# Tuning an antibody Fv against the transcriptional regulator YhcF

The target, from the GntR-family DNA-binding regulator YhcF of Cellulomonas sp. SLBN-39: MPVYEQIRGQVAGLVQIGVLRGGERLPSVRALASDLGVAVNTVARAYQELQAGGYVVTSRRGGTQVVGSPPTHDLGPVREAAAVLARRARDLGVDADSVHAFVAEAIRLEEAADGS

The starting Fv: VH: QVQLQESGPGLVKPSETLSLTCTVSGGSITNEDDSWGWIRQPPGKGLEWIGSIYYDGDAYYNPSLKSRVTISVDTSKNQFSLKMNSMTAADTAVYYCARRTLLPLGIPLGVTTEAFDYWGQGTLVTVSS VL: QSALTQPPSVSGAPGQRVAISCTGSSANVELPYSVHWYQQLPRTAPKLLIYGSSNRPSGVPDRFSGSQSGTSASLVITGLQPEDEADYFCQSYIDFDGNQVFGTGTKVTVL

The two are predicted to dock like this:
């Protein structure tokens, strides 16, 4: 998965679940590129695609801000799966660090299958 | 530490123009990320945003007041100002100046939001004959 | 320009929990923008208390907390102290043009 798509997907996801709300400002393209150690154009493309997707708007004064009414997806199935995972982890005495490691591995396997 | 101080007359006659100045110290008004606002509070009532301005003169106004309000900035004096025409008794209030700045949200990617983090102490303006 | 709606007053004894709601022009109206909270002690200027729905600036005690759903925001004070007696205002944007609105204000009384 290209780095710009990873950035785009993570920001879109945070908007969809309400962690990022309308009016909240993403860092400048240069600041984020510096913090992530990636090319400026990689971040710029991610921001352009977020705007094209209706998640953010860029203005002279406001920088790149999350919109008040972003596209919605039904995240219920994902939330349900996470609740099931959390319950099973509790019942089996699996700590949170191990749960995070299991989820990270599962995501890595999904990314490998998509990019094959 | 940034400090803001309102100055101007405390008494204005009906139909006259209010002129207030906010002096910024302990920091520079010339910051792209900051905007400078005027907010008022009638006695015993709530807060009303009047408008805000960036250091380059780009200003935003409360639509209900826009027809009679002008905000300006003087970067050489580190000041911004409010003029409000056609004052009436309903405009009697404490007038505050405040800085709106980017604040970190503590979530990934360095996302910020803007809020009024420093306020002047306020100045009472009474509209009376 | 619409104000955000808050209860006019709430009260509690020392040590109790109080909550202050902040809603749009009606109970079912979305609050799409993040909400900030200000504390105004008697005869003083407002002070930023909570920003971005739930973040505390340095120096604000952890007994103050904020949350936000799709239609409302809430400020909660636990372990109520006499010094918490003040007016509390929420604030948000109205629209994409950056127009700002304050809530109607809530007086917290410590009994």
């Amino acid at each position: 998965m290209p780095v710009y798509e990873q950035i785009r997907g993570q920001v879109a996801g945070l908007v969809q679940i309400g962690v990022l709300r309308g009016g909240e400002r993403l860092p400048s393209v240069r600041a984020l590129a510096s913090d992530l150690g990636v090319a400026v154009n990689t971040v710029a493309r991610a921001y352009q695609e977020l705007q094209a997707g209706g998640y953010v708007v860029t203005s002279r004064r406001g920088g790149t801000q999350v919109v008040g009414s972003p596209p919605t997806h039904d995240l219920g199935p994902v939330r349900e799966a996470a609740a099931v995972l959390a319950r099973r982890a509790r019942d089996l005495g699996v700590d949170a660090d191990s749960v995070h490691a299991f989820v990270a591995e599962a995501i890595r396997l999904e990314e490998a299958a998509d990019g094959s | 530490q940034v400090q803001l101080q309102e100055s101007g007359p405390g008494l204005v006659k009906p139909s006259e123009t209010l002129s207030l100045t906010c002096t910024v110290s302990g920091g520079s008004i010339t910051n792209e990320d900051d905007s400078w606002g005027w907010i008022r509070q009638p006695p015993g009532k709530g807060l009303e945003w009047i408008g805000s301005i960036y250091y380059d003169g780009d200003a935003y106004y409360n639509p209900s007041l826009k027809s009679r309000v002008t905000i300006s900035v003087d970067t050489s004096k580190n000041q911004f100002s409010l003029k409000m025409n056609s004052m009436t008794a309903a405009d009697t209030a404490v007038y505050y100046c405040a800085r709106r700045t980017l604040l970190p949200l503590g979530i990934p990617l360095g996302v910020t939001t803007e809020a009024f983090d420093y306020w002047g102490q306020g100045t009472l303006v009474t509209v009376s004959s | 320009q619409s104000a955000l709606t808050q209860p006019p007053s709430v009260s509690g004894a020392p040590g109790q929990r109080v909550a202050i709601s902040c809603t749009g022009s009606s109970a079912n109206v979305e609050l799409p923008y993040s909400v900030h909270w200000y504390q105004q002690l008697p005869r003083t200027a407002p002070k930023l208390l909570i920003y971005g729905s739930s973040n505390r600036p340095s120096g604000v005690p952890d007994r103050f907390s904020g949350s936000q759903s799709g239609t409302s925001a809430s400020l909660v004070i636990t372990g109520l102290q006499p010094e918490d007696e003040a007016d509390y205002f929420c604030q948000s944007y109205i629209d994409f043009d950056g127009n700002q609105v304050f809530g109607t204000g809530t007086k917290v009384t410590v009994l």

Binder residues carry H: (heavy) or L: (light), and unprefixed residues belong to the target. Numbering is sequential along each chain, not by an antibody scheme.

The site centers on Val19 to Pro27, a stretch of loop and strand with exposed backbone and the charged side chains of Arg21, Glu24 and Arg25. CDR-H3 and CDR-L1 hydrogen-bond to that backbone. CDR-L1 also rests against Gly68, while aspartates in CDR-H2 face the loop carrying Arg60 and Arg61. All structures and binding changes here are computed, not measured in the lab.

## Candidate 1: H:Gly110Ser and L:Pro32Tyr

With H:Gly110Ser and L:Pro32Tyr, predicted binding is about the same, so the starting Fv remains the baseline. H:Ser110 only grazes Arg25, Pro27 and Asp35. L:Tyr32 keeps proline's backbone hydrogen bond to Gly22 and extends its packing from Gly68 to Ser69, while L:Ser34 trades packing against Glu24 for a hydrogen bond. The extra reach brings no evident net gain.

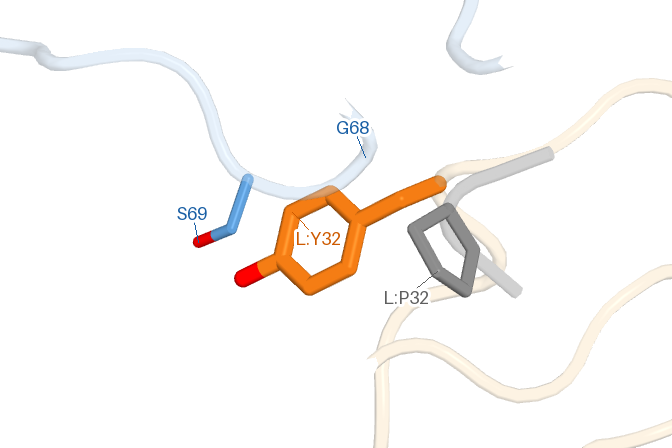
L:Pro32Tyr, with the old side chain in gray, the new one in orange, and target residues Gly68 and Ser69 in blue. These views use one predicted model apiece and draw its polar contacts as dashes; the text follows the consensus of the predictions, so the two can differ.

## Candidate 2: H:Leu105Val and H:Thr112Asp

Together, H:Leu105Val and H:Thr112Asp are computed to be neutral and are not kept. The shorter valine gives up most of leucine's contact with Glu24. H:Asp112 bonds to Arg25 backbone to backbone, just as threonine does, which may be why a different side chain is tolerated.

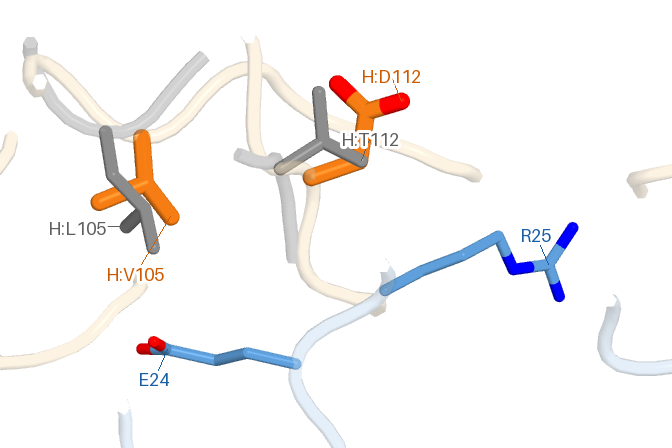
H:Thr112Asp and H:Leu105Val beside Glu24 and Arg25.

## Candidate 3: H:Leu105His and H:Gly110Leu

Combining H:Leu105His with H:Gly110Leu is expected to hurt. In the baseline, H:Leu105 lies against Glu24 and H:Gly110 skims Pro27, but the variant has no reliable pose to compare. Histidine may pack less well, or leucine may crowd a loop that benefits from glycine's flexibility.

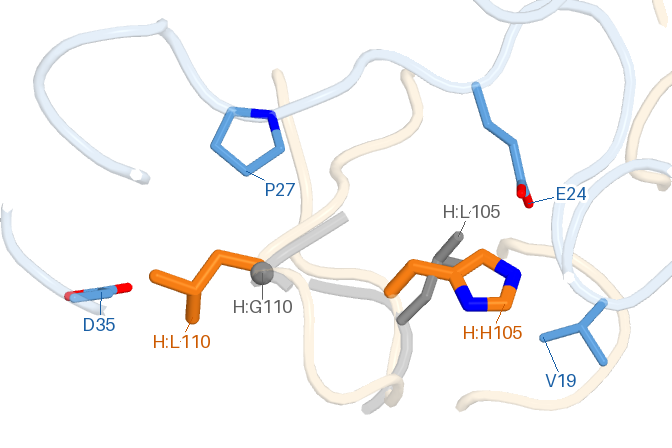
H:Leu105His and H:Gly110Leu with Val19, Glu24, Pro27 and Asp35.

## Candidate 4: H:Tyr54Gln and H:Gly110Met

H:Tyr54Gln plus H:Gly110Met gives lower predicted affinity, and the binding geometry becomes uncertain. The pair removes an aromatic ring that lies against Arg61 and again puts bulk at H:110. Since serine is tolerated there, size is a plausible problem, though losing the ring could matter as much.

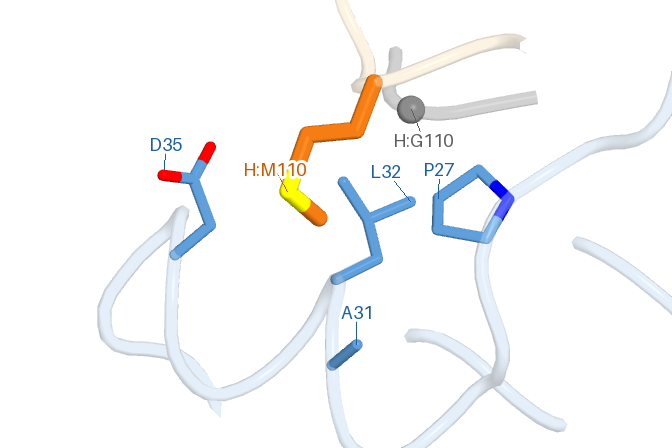
H:Gly110Met near Pro27, Ala31, Leu32 and Asp35.

## Candidate 5: H:Thr101Ser and L:Pro32Ser

H:Thr101Ser and L:Pro32Ser leave predicted affinity essentially unchanged, and the baseline stands. Neither residue at H:101 makes lasting contact with the target. L:Ser32 preserves proline's contacts and adds a hydrogen bond to the Gly68 backbone, a reminder that a new bond need not yield a net benefit.

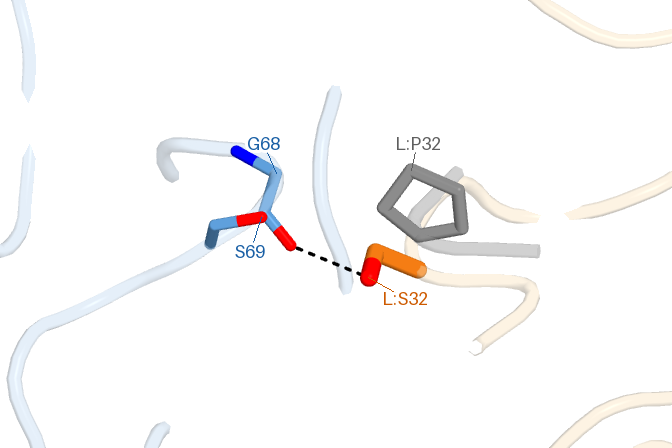
L:Pro32Ser next to Gly68 and Ser69.

## Candidate 6: H:Thr113Val and H:Glu114Asp

The pair H:Thr113Val and H:Glu114Asp is computed to be favorable and becomes the baseline. Valine has threonine's shape with a methyl in place of the hydroxyl, and it settles against Glu24, which threonine hardly reaches. Even a charged side chain offers methylene groups to pack against.

Meanwhile, the shorter H:Asp114 loses the salt bridge to Arg25. Better packing may outweigh that loss, but neither mutation is tested alone.

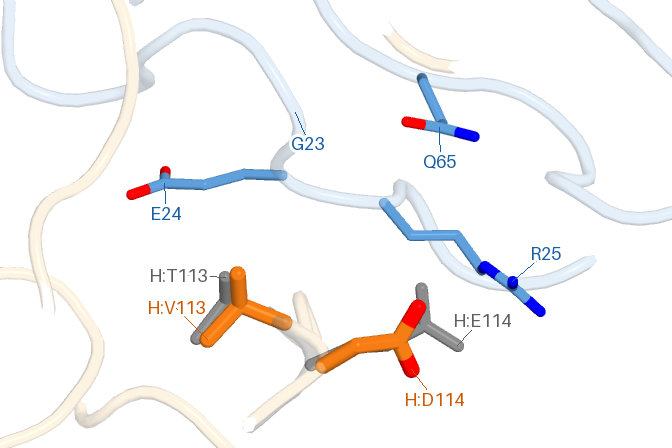
H:Thr113Val and H:Glu114Asp with Gly23, Glu24, Arg25 and Gln65.

## Candidate 7: H:Asp56Ser and H:Val113Pro

With H:Asp56Ser and H:Val113Pro, predicted binding is much weaker, and the Fv cannot be placed with confidence. In the current baseline, H:Asp56 forms salt bridges with Arg60 and Arg61, which serine cannot do. Proline replaces the valine against Glu24 and constrains the chain right beside the H:Thr112 backbone bond to Arg25. Either could be costly.

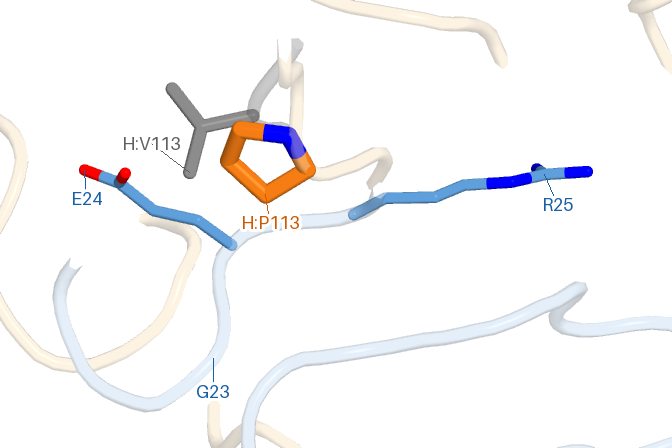
H:Val113Pro alongside Gly23, Glu24 and Arg25.

## Candidate 8: H:Asp56Asn and H:Leu105Ile

H:Asp56Asn with H:Leu105Ile is computed to be strongly unfavorable, leaving no dependable pose. Asparagine keeps aspartate's size but lacks the charge that complements Arg60 and Arg61. Because valine, also β-branched, is tolerated at H:105 beside Glu24, the lost charge is a likelier cause than the isoleucine, though this is an inference.

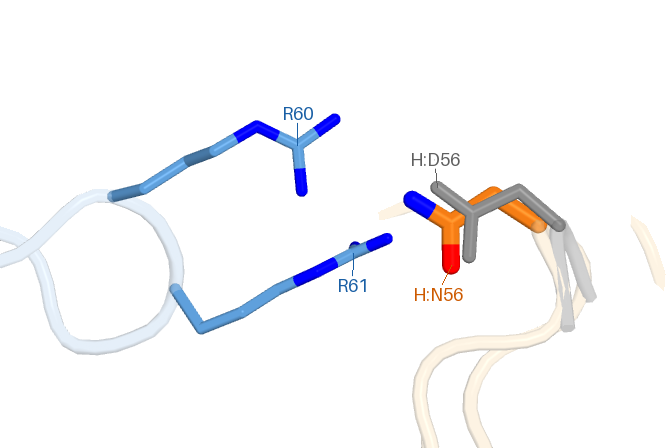
H:Asp56Asn laid onto the earlier design's pose, with Arg60 and Arg61.

## Candidate 9: H:Asp58Tyr

H:Asp58Tyr alone makes predicted affinity far lower. H:Asp58 also pairs with Arg60 and Arg61 in the baseline, and the variant has no trustworthy placement. Tyrosine can stack on arginine, but here a bulky neutral ring seems a poor substitute for a compact carboxylate.

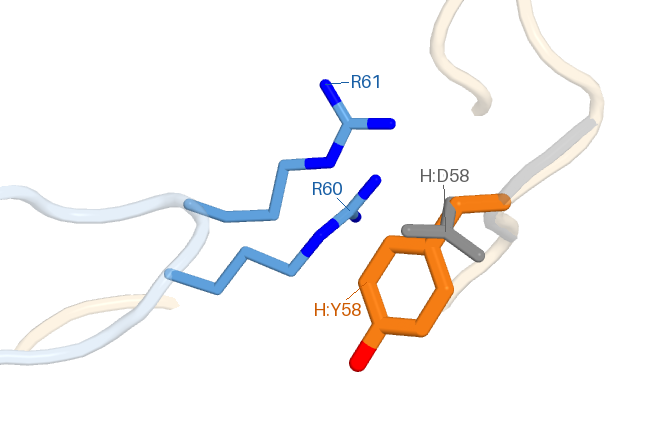
H:Asp58Tyr superimposed on the earlier design's pose, with Arg60 and Arg61.

## Candidate 10: H:Leu105Tyr

The single mutation H:Leu105Tyr is expected to hurt. Tyrosine still lies against Glu24 and adds a hydrogen bond to the Val19 backbone, but L:Ser34 loses its packing with Glu24. The ring may disturb the fit around that glutamate. However, the same packing disappears harmlessly in candidate 1, where a hydrogen bond replaces it, so the explanation is tentative.

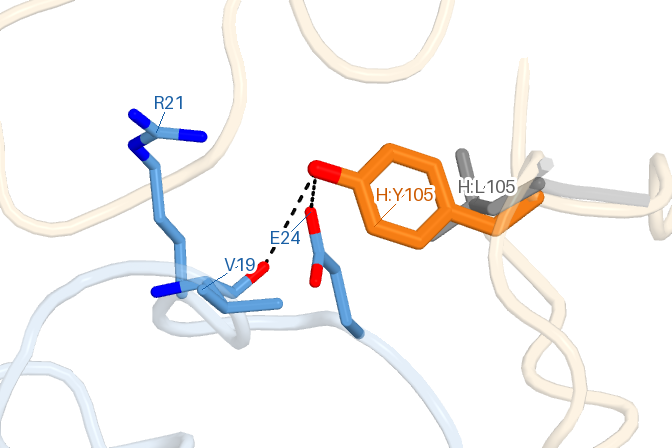
H:Leu105Tyr among Val19, Arg21 and Glu24.

## Candidate 11: H:Val113Tyr and L:Ser53Asn

For H:Val113Tyr plus L:Ser53Asn, predicted binding is far weaker, and the new contacts cannot be read reliably. L:Ser53 only brushes Arg21 in the baseline, whereas H:Val113 sits against Glu24. A large ring may not fit in valine's space, though asparagine could share the blame.

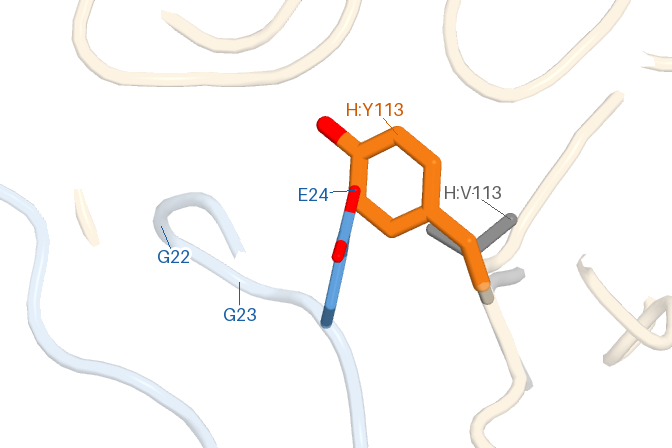
H:Val113Tyr with Gly22, Gly23 and Glu24.

## Candidate 12: L:Ser53Lys

L:Ser53Lys gives higher predicted affinity and is carried forward. Where serine scarcely meets Arg21, this CDR-L2 lysine packs along it, hydrogen-bonds to the Val19 backbone and forms a salt bridge with Glu24. Length and charge both appear useful, since the hydrocarbon stem can lie along the arginine while the amine reaches oxygen partners. With no accompanying mutation, the gain belongs to the lysine.

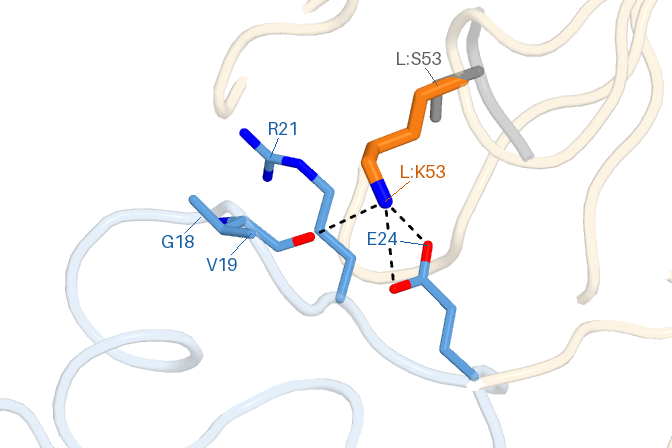
L:Ser53Lys with Gly18, Val19, Arg21 and Glu24.

## Candidate 13: H:Leu102Pro and L:Pro32Ser

Pairing H:Leu102Pro with L:Pro32Ser is expected to hurt badly, and no convincing pose emerges. The mutations replace a leucine lying against Arg25 and a proline that contacts Gly22 and Gly68. Adding a proline to one loop while removing one from another could reshape both, although L:Ser32 is tolerated in candidate 5.

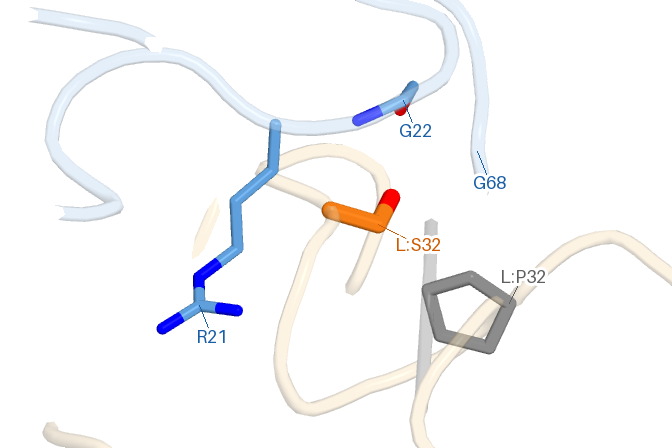
L:Pro32Ser laid onto the earlier design's pose, with Arg21, Gly22 and Gly68.

## Candidate 14: H:Leu102Pro

On its own, H:Leu102Pro leaves predicted binding about level and is not kept. Most of the contact with Arg25 goes, while L:Phe96 picks up packing against Gln65. This proline alone therefore cannot account for candidate 13. L:Pro32Ser seems to be harmful in that particular background, for reasons the contacts do not reveal.

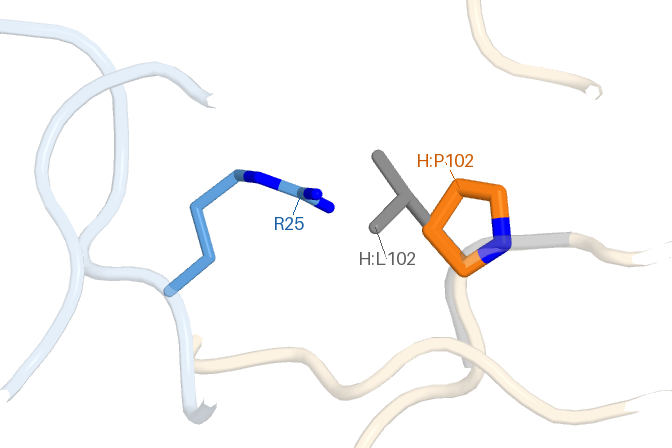
H:Leu102Pro beside Arg25.

## Candidate 15: L:Val29Thr and L:Phe96Asp

L:Val29Thr and L:Phe96Asp are together expected to help, and both join the baseline. L:29 has no steady contact before or after. L:Phe96 lies against Val57, whereas the aspartate meets Val67 and hydrogen-bonds to the Gly68 backbone, suggesting that a small polar group suits this spot.

Elsewhere, H:Asp58 gains a salt bridge to Arg60 relative to the preceding baseline, and backbone bonding to Arg21 moves from L:Gln68 to L:Leu31 and L:Ser69. L:Thr29 could contribute indirectly, so the credit stays shared.

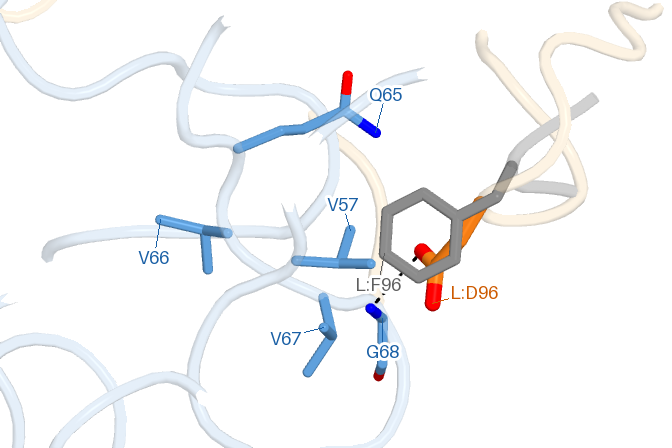
L:Phe96Asp with Val57, Gln65, Val66, Val67 and Gly68.

## Candidate 16: H:Leu109Tyr and L:Pro32Thr

With H:Leu109Tyr and L:Pro32Thr, predicted binding is stronger, and both are kept. Like leucine, H:Tyr109 only skims the surface around Pro27. L:Thr32 retains proline's contacts and adds a hydrogen bond to the Gly68 backbone.

Serine makes that bond without a net gain in candidate 5, so wider adjustments may matter. H:Pro108 now packs against Val19 and Leu20, L:Gly70 takes over from L:Ser69 at Arg21, and L:Tyr93 loses its packing with Gly23. Neither mutation can be credited separately.

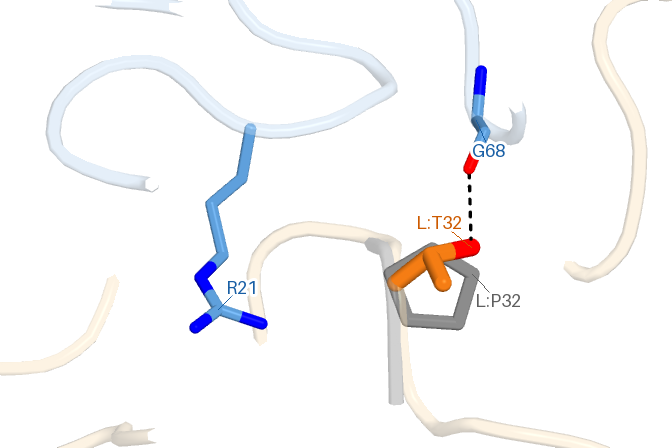
L:Pro32Thr near Arg21 and Gly68.

## The resulting design

The best design overall is candidate 16: VH: QVQLQESGPGLVKPSETLSLTCTVSGGSITNEDDSWGWIRQPPGKGLEWIGSIYYDGDAYYNPSLKSRVTISVDTSKNQFSLKMNSMTAADTAVYYCARRTLLPLGIPYGVTVDAFDYWGQGTLVTVSS VL: QSALTQPPSVSGAPGQRVAISCTGSSANTELTYSVHWYQQLPRTAPKLLIYGKSNRPSGVPDRFSGSQSGTSASLVITGLQPEDEADYFCQSYIDDDGNQVFGTGTKVTVL

It carries H:Leu109Tyr, H:Thr113Val, H:Glu114Asp, L:Val29Thr, L:Pro32Thr, L:Ser53Lys and L:Phe96Asp. Its predicted binding is far stronger than that of the starting Fv, and its interface is modelled with confidence.

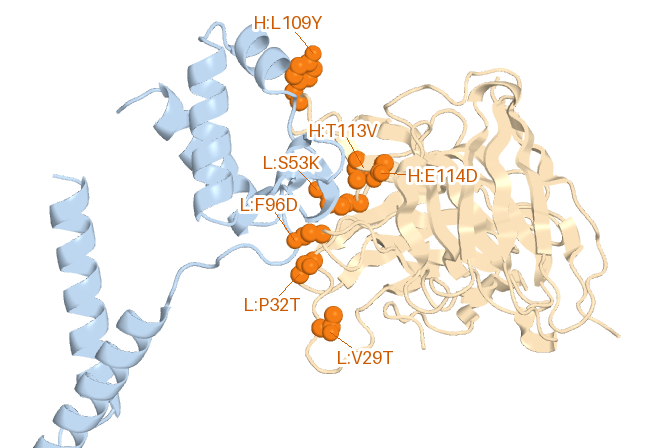
The whole final complex, with the target in pale blue, the binder in pale orange and side chains that differ from the start as orange spheres.

## What this target wants

The predictions favor complementary charges: aspartates at H:56 and H:58 facing Arg60 and Arg61, and lysine at L:53 reaching Glu24. Around Glu24, they favor modest aliphatic side chains such as H:Leu105 and H:Val113. Small polar residues at L:32 and L:96 appear to suit the Gly68 backbone, although each arrives with a partner mutation. Backbone hydrogen bonds from H:112 to Arg25, and from L:32 and L:34 to Gly22, are present in both the starting and final designs and look worth preserving.

The clearest things to avoid are tyrosine at H:58 or H:105. On the less direct evidence of paired mutations, the predictions also disfavor neutralizing H:56, adding bulk at H:110, placing proline or tyrosine at H:113, and combining H:Pro102 with L:Ser32.